# Editing a nanobody against kinesin light chain

The target is kinesin light chain from Bdelloidea, possibly a single domain of it: MGDYPKALSSYEEALKIQLQSLPPNHPDVASSYNNIGAAYSDMGDYPKALSSHEQALKIKLQSLPPNHPDVASSYNNIGNAYRNMGDYPKALSSYEQALKIKLQSLPPNHPDVAGSYNNIGNAYRNMGDRRTALLFYTNAVQIAQKVLPSTHPHLQMFKRNLERAKQKL

The starting nanobody, numbered sequentially rather than by an antibody scheme: QVQLQESGGGLVQPGGSLRLSCAASGFNIEDYLMYWVRQAPEKGLEWVSTIIALSSFTYYKDSVKGRFTVSRDNAKNTLYLQMNSLKPEDAAQYYCATPFDEDDDSDYRGQGTQVTVSS

Modelled complex:
């Protein structure tokens, strides 16, 4: 456990300094909002995590193409915040947007695409749709096992999720 | 063993339609993620469309969304790509592919079928 209130205070001070010397749409400002969002998430303040990640997304959309991988990262963070708040339909919508962006700029067998399938599976599992969750976990594993070592933590996590979904059917 | 065979390509005028087929053998396409890629001269492989294992969930490259439809017929073990409103930039060799067989370093892919669009 880190000192999350001190980390948050440091990130907020960095943001204040950045806004004095950088345009408000500068990538470093988006990074600061992302760090602030992560700190709020670690403290369990998911509404403030969501607000911070939405601000990071807004800034990225002012300076990046909408299909840029960094935009997909913000949708992933927003999805995580919604999921932690129990708003699983909005988590799902955010994860689907991240996937659509990744598919425009990454190969279909990229490990980050597998990560999006896993996230979508998590949202469906949380909504009680274990059969659909199984579908997405299956696709995450099919991609990841071709491109990641068998010991890779992400592949192991995807396989655990797949096996858990199979056991309840 | 695992085989994918694409067909249905040909010459078509701009605005025309083609339906590509991908006949699979050696595995059940229902159980695996299937996708279409294409390769035009002087370009690498470009993703076109994906259909998710065990479902009808589909995804499309933005430039083909609304014009192309991926589907499969599990009884015939065949994947389809319906291509409408074809443009010269759609001309390419089209391949279906799947991440079947975890022992290979690359996805299985057929020999492809050529789509040519010219006035």
């Amino acid at each position: 456990m880190g000192d999350y209130p001190k980390a948050l205070s440091s990130y907020e001070e960095a943001l204040k300094i950045q806004l004095q010397s950088l345009p408000p749409n500068h990538p470093d400002v988006a990074s600061s909002y992302n760090n602030i969002g992560a700190a709020y998430s670690d403290m369990g303040d998911y509404p403030k995590a969501l607000s911070s990640h939405e601000q990071a997304l807004k800034i990225k959309l002012q300076s990046l193409p909408p299909n840029h991988p960094d935009v997909a990262s913000s949708y992933n963070n927003i999805g995580n915040a919604y999921r932690n708040m129990g708003d699983y339909p909005k988590a799902l919508s955010s994860y689907e947007q991240a996937l659509k962006i990744k598919l425009q700029s990454l190969p279909p067998n990229h490990p980050d695409v597998a990560g999006s399938y896993n996230n979508i599976g998590n949202a469906y599992r949380n909504m009680g749709d274990r059969r659909t969750a199984l579908l997405f976990y299956t696709n995450a594993v099919q991609i990841a096992q071709k491109v990641l070592p068998s010991t890779h933590p992400h592949l192991q996590m995807f396989k655990r999720n797949l096996e858990r979904a199979k056991q309840k059917l | 063993q695992v085989q994918l065979q694409e067909s249905g390509g040909g010459l078509v005028q701009p605005g025309g339609s083609l339906r590509l087929s991908c006949a699979a053998s050696g595995f059940n396409i229902e159980d695996y993620l299937m996708y279409w890629v294409r390769q035009a001269p002087e370009k690498g492989l470009e993703w076109v469309s994906t259909i998710i294992a065990l479902s009808s969930f589909t995804y499309y490259k933005d430039s083909v969304k609304g014009r192309f439809t991926v589907s499969r017929d599990n009884a015939k073990n065949t994947l389809y790509l319906q291509m409408n409103s074809l443009k010269p930039e759609d001309a390419a060799q089209y391949y279906c592919a799947t991440p079947f067989d975890e022992d290979d370093d690359s996805d299985y892919r057929g020999q492809g079928t050529q789509v040519t669009v010219s006035s």

All structures and outcomes here are computational predictions about the interface, not measurements.

## The loops facing target Q142 and K146

Round 1. Binder D31 makes a backbone hydrogen bond to target Q142, against which binder Y32 and P99 also rest. For predicted binding, is D31Y/Y32H/P99Y an upgrade or a downgrade?

Result: A large downgrade, so the starting design remains the parent sequence. The variant cannot be placed reliably on the target. The bulky tyrosines may crowd the site, or losing proline may loosen CDR3.

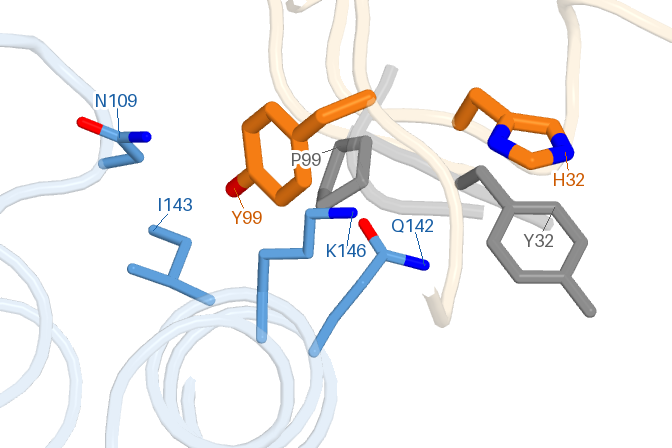
P99Y and Y32H near target Q142, I143 and K146, with old side chains gray, new ones orange and target residues blue. In every panel, a dashed line is a polar contact in that particular model; some don't hold up in repeat predictions, and the text doesn't count them.

Round 2. Binder F100 and S106 each form a backbone hydrogen bond with target K146. How is modelled binding affected by F100V/S106D?

Result: Positively, and both edits are kept. D106 retains its bond, while V100 has no consistent contact in this model. A carboxylate near the positive lysine plausibly helps, though neither edit is tested alone.

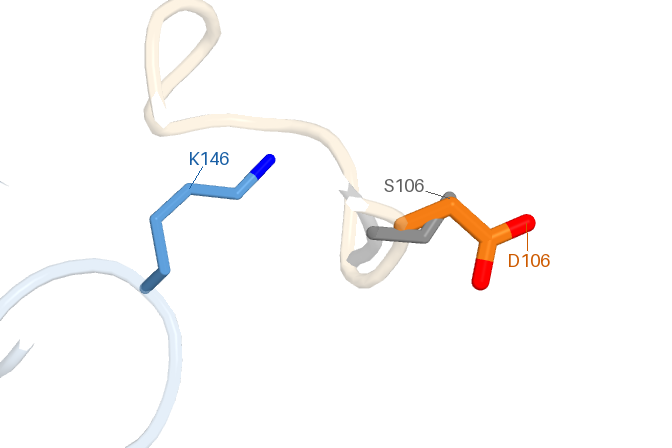
S106D beside target K146.

## CDR2 and the target's helical face

Round 3. Binder A53 has a backbone hydrogen bond to target N139, and binder D105 has no regular partner. Is A53Q/D105G a predicted gain, loss or wash?

Result: A large gain, and both edits join the parent sequence. Q53 lies against target L135 and hydrogen-bonds to N139, while G105 grazes target K146. Binder F57 picks up target Y124, although binder L33, I52 and P99 shed contacts. Glutamine may fit because it offers methylenes to the leucine and an amide to the asparagine; glycine's flexibility could also contribute.

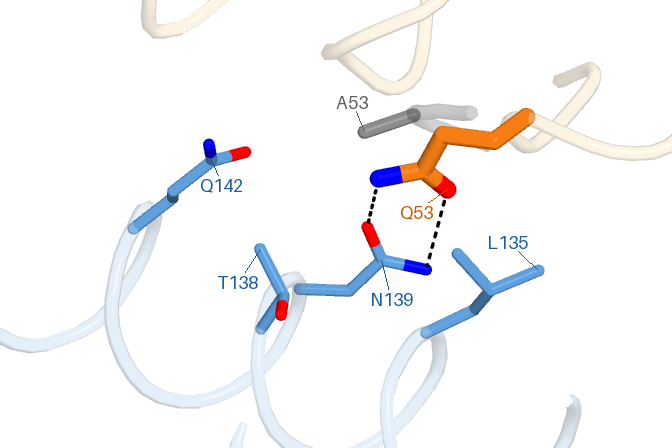
A53Q among target L135, T138, N139 and Q142.

Round 4. Binder Q53 now engages target L135 and N139, while binder D107 skims target N109 and K146. What would you expect Q53W/D107L to do to binding strength?

Result: Probably weaken it greatly, and the edits are dropped. No dependable binding arrangement emerges. A rigid indole may not fit where glutamine does, and a negative charge near the lysine also disappears.

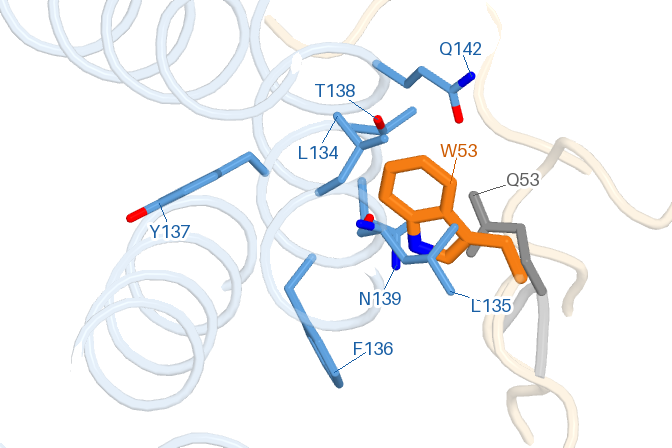
Q53W, laid onto the parent's pose, near target L135, T138 and N139.

Round 5. Binder Y32 leans on target Q142, and binder F57 on target Y124, T132 and F136. In the model, is Y32N/F57V an upgrade or a downgrade?

Result: A steep downgrade, not kept. N32 hardly reaches target Q142, and V57 loses its hold. Contacts with target L103, Q104 and I143 also go, while binder V37 meets target P108 and binder D107 forms a salt bridge with target K146. The smaller side chains probably cannot cover the surface that the rings do.

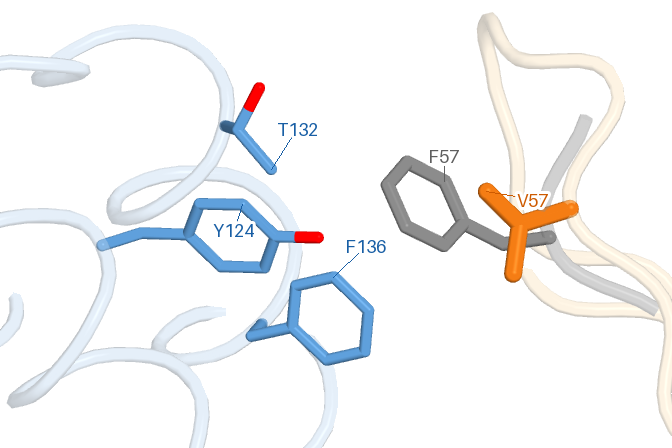
F57V facing target Y124, T132 and F136.

Round 6. Binder T50 lightly touches target Y117, as binder D106 does target N109 and K146. How is predicted binding affected by T50M/D106G?

Result: Very negatively, so the parent sequence stands. The variant's placement is uncertain. Methionine may be too long for this spot, while glycine removes a charge and could slacken CDR3.

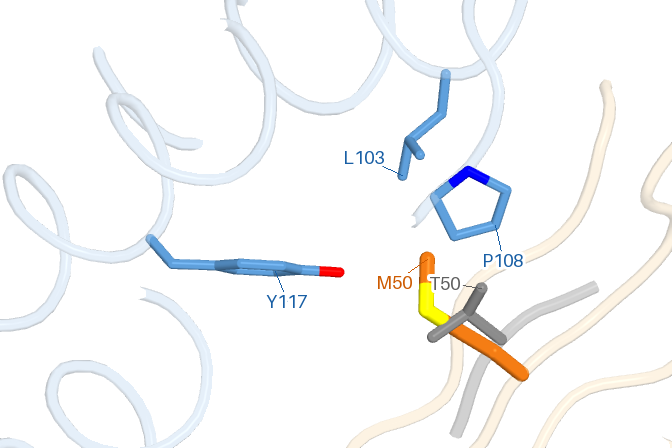
T50M near target L103, P108 and Y117.

Round 7. Binder L54 sits against target L135, and binder D104 brushes target K146. Is L54I/D104E a computed gain, loss or wash?

Result: A wash, not carried forward. I54 still meets target L135, and E104 only skims target K146, L148 and P149. Both edits preserve side-chain chemistry, which probably explains the indifference.

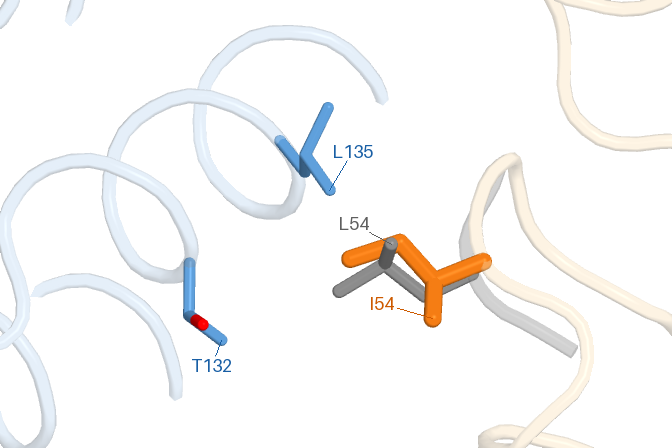
L54I beside target T132 and L135.

## CDR1 and its neighbouring loops

Round 8. Binder Y32 contacts target Q142, binder L33 contacts target Y117, N139 and I143, and binder Y35 covers target P108. What would you expect Y32F/L33I/Y35L to do to binding?

Result: Probably weaken it sharply, and the parent sequence stays. The model finds no trustworthy pose. Losing a hydroxyl, moving a branch point and removing a ring may together spoil a close fit.

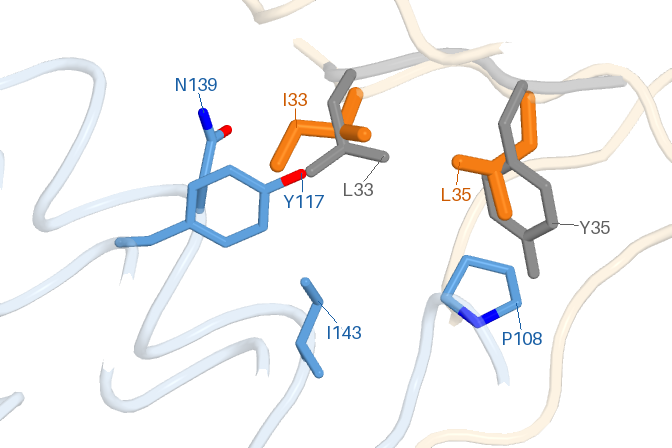
L33I and Y35L, laid onto the parent's pose, with target P108, Y117, N139 and I143.

Round 9. Binder Y32 and L54 rest on target Q142 and L135, respectively. For predicted binding, is Y32S/L54M an upgrade or a downgrade?

Result: A large downgrade, also discarded. No reliable complex forms in the model. Every variant replacing Y32 fares badly, suggesting that its phenol ring matters, though each carries other edits too.

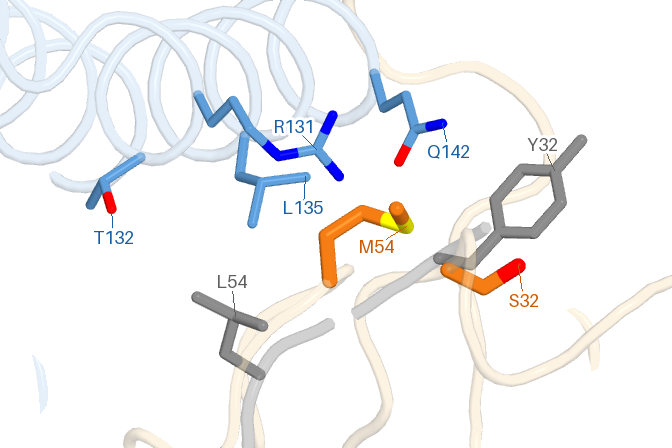
L54M and Y32S, laid onto the parent's pose, near target T132, L135 and Q142.

Round 10. Binder D31 only just reaches target Q142, and binder D106 grazes target N109 and K146. How is computed binding affected by D31S/D106Y?

Result: Very negatively, and neither edit survives. The pose becomes uncertain. Such light contacts do not explain so large a drop, although lost negative charge may play a part.

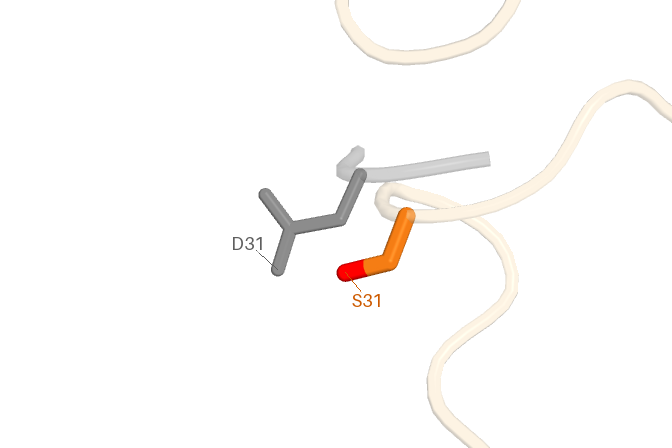
D31S, with no target residue close enough to be drawn.

Round 11. Binder I52 presses on target F136, binder S56 has no lasting contact, and binder D104 brushes target K146. Is I52L/S56K/D104N a predicted gain, loss or wash?

Result: A gain, and all three enter the parent sequence. L52 reaches target Y117 and L135 as well as F136. K56 stays free, N104 skims target Q145 and K146, and binder K61 gains a hydrogen bond to the backbone of target Q104. Leucine branches farther from the backbone than isoleucine and may fill this hydrophobic patch better.

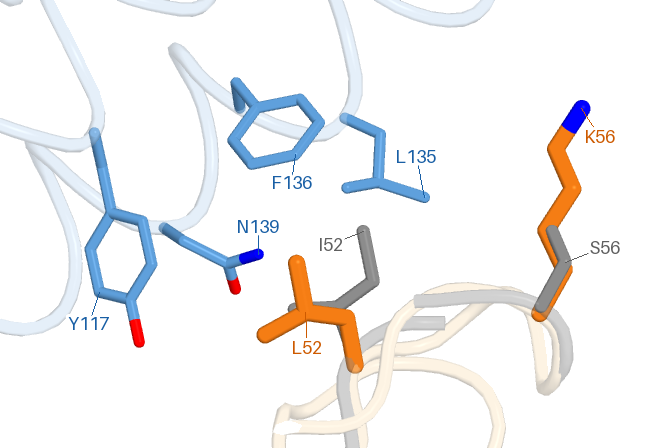
I52L and S56K with target Y117, L135, F136 and N139.

Round 12. Binder L33 lies against target Y117 and N139, while binder N104 skims target Q145 and K146. What would you expect L33I/N104D to do to binding strength?

Result: Probably weaken it greatly, so both are dropped. I33 keeps the same partners and D104 has no steady one, but binder F57 loses target Y124 and binder K61 loses its bond to target Q104. Earlier parents tolerate D104, so suspicion falls on isoleucine's shape, also present in round 8.

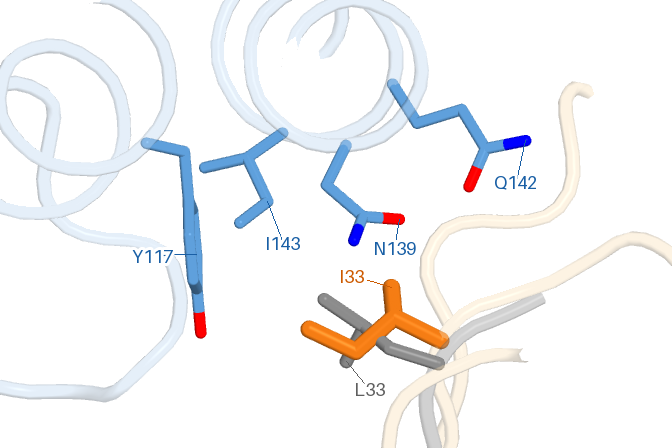
L33I among target Y117, N139, Q142 and I143.

Round 13. Binder I29 makes no regular target contact, and binder D31 currently has a backbone hydrogen bond to target Q142. For modelled binding, is I29F/D31E an upgrade or a downgrade?

Result: An upgrade, giving a new parent sequence. F29 stays off the target, E31 keeps the bond, and binder F57 trades target Y124 for L135. These contacts do not clearly explain the gain; better internal support for CDR1 is one possibility.

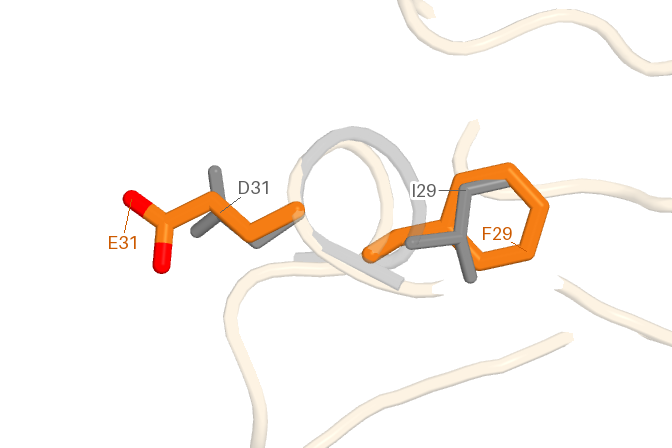
D31E and I29F, with no target residue within drawing range.

## The hydrophobic patch and the CDR3 rim

Round 14. Binder L52 nestles against target Y117 and F136. Binder D101 and D107 graze target K146, the latter also target N109. How is predicted binding affected by L52W/D101H/D107L?

Result: Very negatively, and the edits are rejected. W52 adds target L135 and N139, H101 skims target Q145 and K146, and L107 rests on target N109. However, binder L33 loses target Y117, and binder Q53 and L54 lose target L135. Tryptophan may displace its neighbours, and removing acids near the lysine may add to the cost.

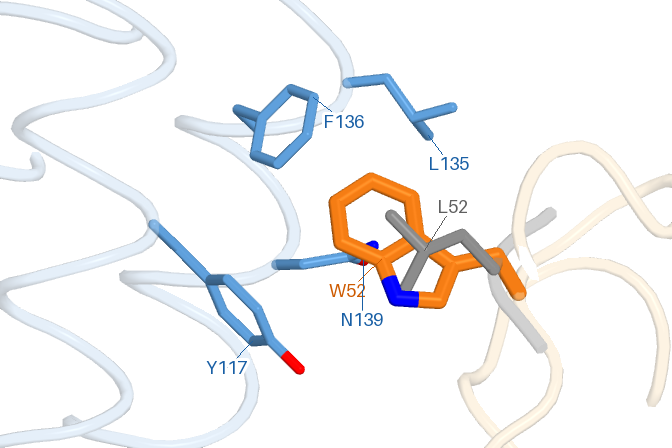
L52W among target Y117, L135, F136 and N139.

Round 15. Binder Y35 covers target P108, and binder D107 brushes target N109 and K146. Is Y35M/D107S a computed gain, loss or wash?

Result: A loss, not kept. M35 still meets target P108, but S107 has no stable partner. Binder W47 shifts from target P108 to Q104, and binder Y60 loses its bond to that glutamine, although binder D62 gains a salt bridge to target K100. A flat ring may seat the proline better than methionine does.

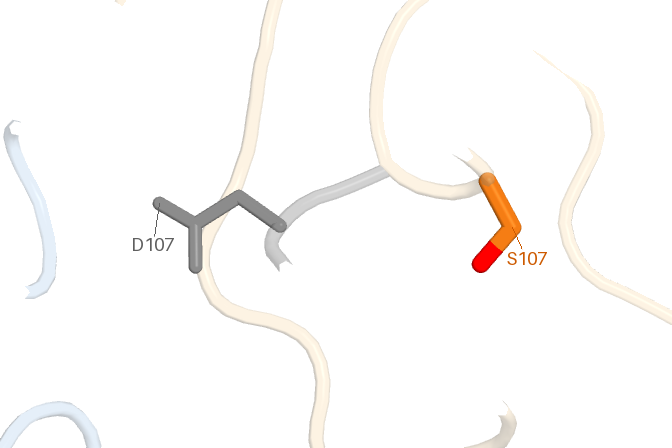
D107S, with the old binder laid onto the new pose and no target residue near enough to draw.

Round 16. Binder L52 contacts target Y117 and F136, and binder D106 has a backbone hydrogen bond to target K146. What would you expect L52V/D106S to do to binding?

Result: Probably weaken it, so the parent sequence holds. V52 makes only glancing contact with target F136 and N139, while S106 keeps the bond. Valine seems too short for the patch, though the missing charge may matter too.

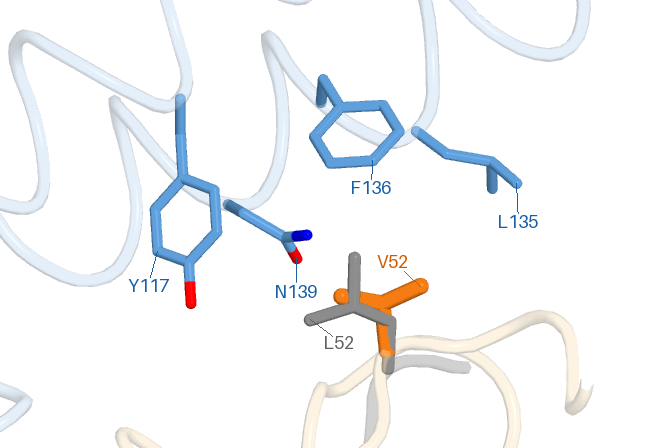
L52V facing target Y117, L135, F136 and N139.

Round 17. Binder Q53 rests on target L135 and hydrogen-bonds to N139, while binder D101 grazes target K146. For predicted binding, is Q53H/D101E an upgrade or a downgrade?

Result: A large downgrade, set aside. H53 keeps both interactions and adds target T138, and E101 skims target Q145 and K146. Binder L33 leaves target Y117 and gains Q142 and I143. The rigid imidazole may shift the fit unfavourably despite the added contacts.

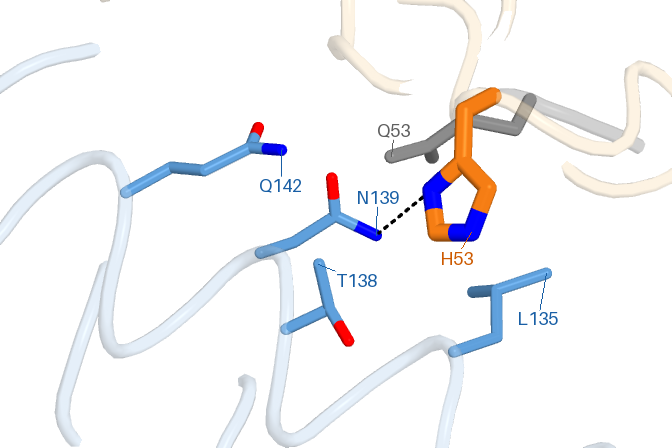
Q53H beside target L135, T138, N139 and Q142.

Round 18. Binder L54 lies on target L135, and binder D101 and E102 lightly touch target K146. How is modelled binding affected by L54G/D101E/E102D?

Result: It isn't, really, and the parent sequence is unchanged. G54 loses the contact, while both acids still graze the lysine. The leucine therefore appears dispensable. D101E is tolerated here, which points toward Q53H as the problem in round 17.

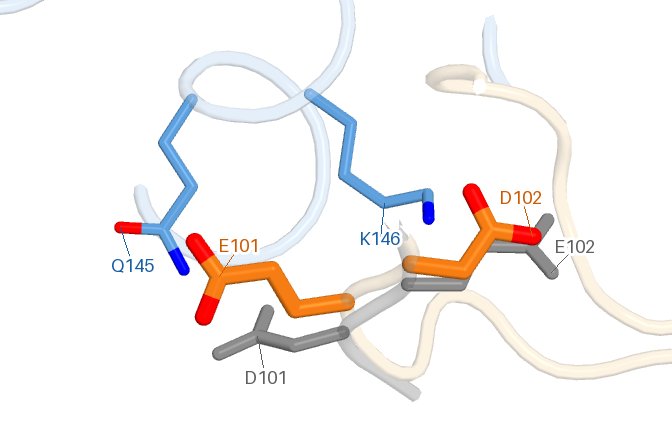
D101E and E102D near target Q145 and K146.

## The whole interface

The best design comes from round 13 and is predicted to bind far better than the start. It carries I29F/D31E/I52L/A53Q/S56K/F100V/D104N/D105G/S106D.

Its sequence: QVQLQESGGGLVQPGGSLRLSCAASGFNFEEYLMYWVRQAPEKGLEWVSTILQLSKFTYYKDSVKGRFTVSRDNAKNTLYLQMNSLKPEDAAQYYCATPVDEDNGDDYRGQGTQVTVSS

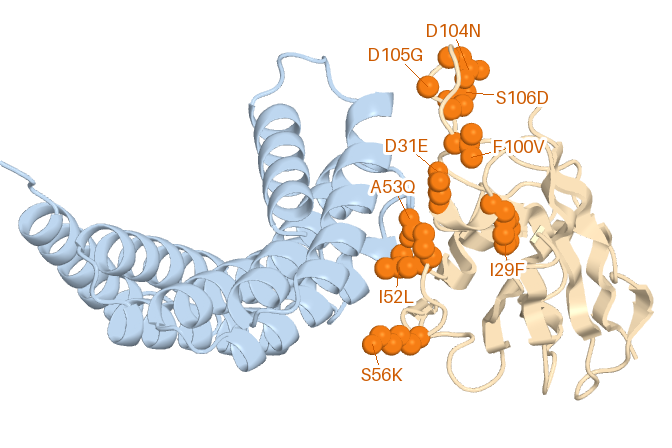
The final complex, with the target pale blue, the binder pale orange and side chains that differ from the start as orange spheres.

Because the edits come in groups, the preferences at single positions are inferences. On the target's helical face, the predictions favor a medium-sized hydrophobic side chain, binder L52, against target Y117 and F136, and a flexible amide, binder Q53, across target L135 and N139. They also favor an aromatic ring, binder F57, over target T132, L135 and F136, and leucine at binder position 33 against target Y117 and N139.

Around that centre, they favor binder Y32 on target Q142 and binder Y35 on target P108. Binder W47, Y59, Y60 and D62, never edited, hold the target stretch from L99 to P108. Binder V100 and D106 make backbone hydrogen bonds to target K146, and aspartates at binder positions 106 and 107 appear to suit that lysine. Binder position 54 is comparatively forgiving.

The predictions disfavor variants with rings at binder position 53, tryptophan or valine at 52, isoleucine at 33, or replacements for the aromatics at 32, 35 and 57. Side chains that fit without displacing their neighbours seem to matter more here than extra contacts.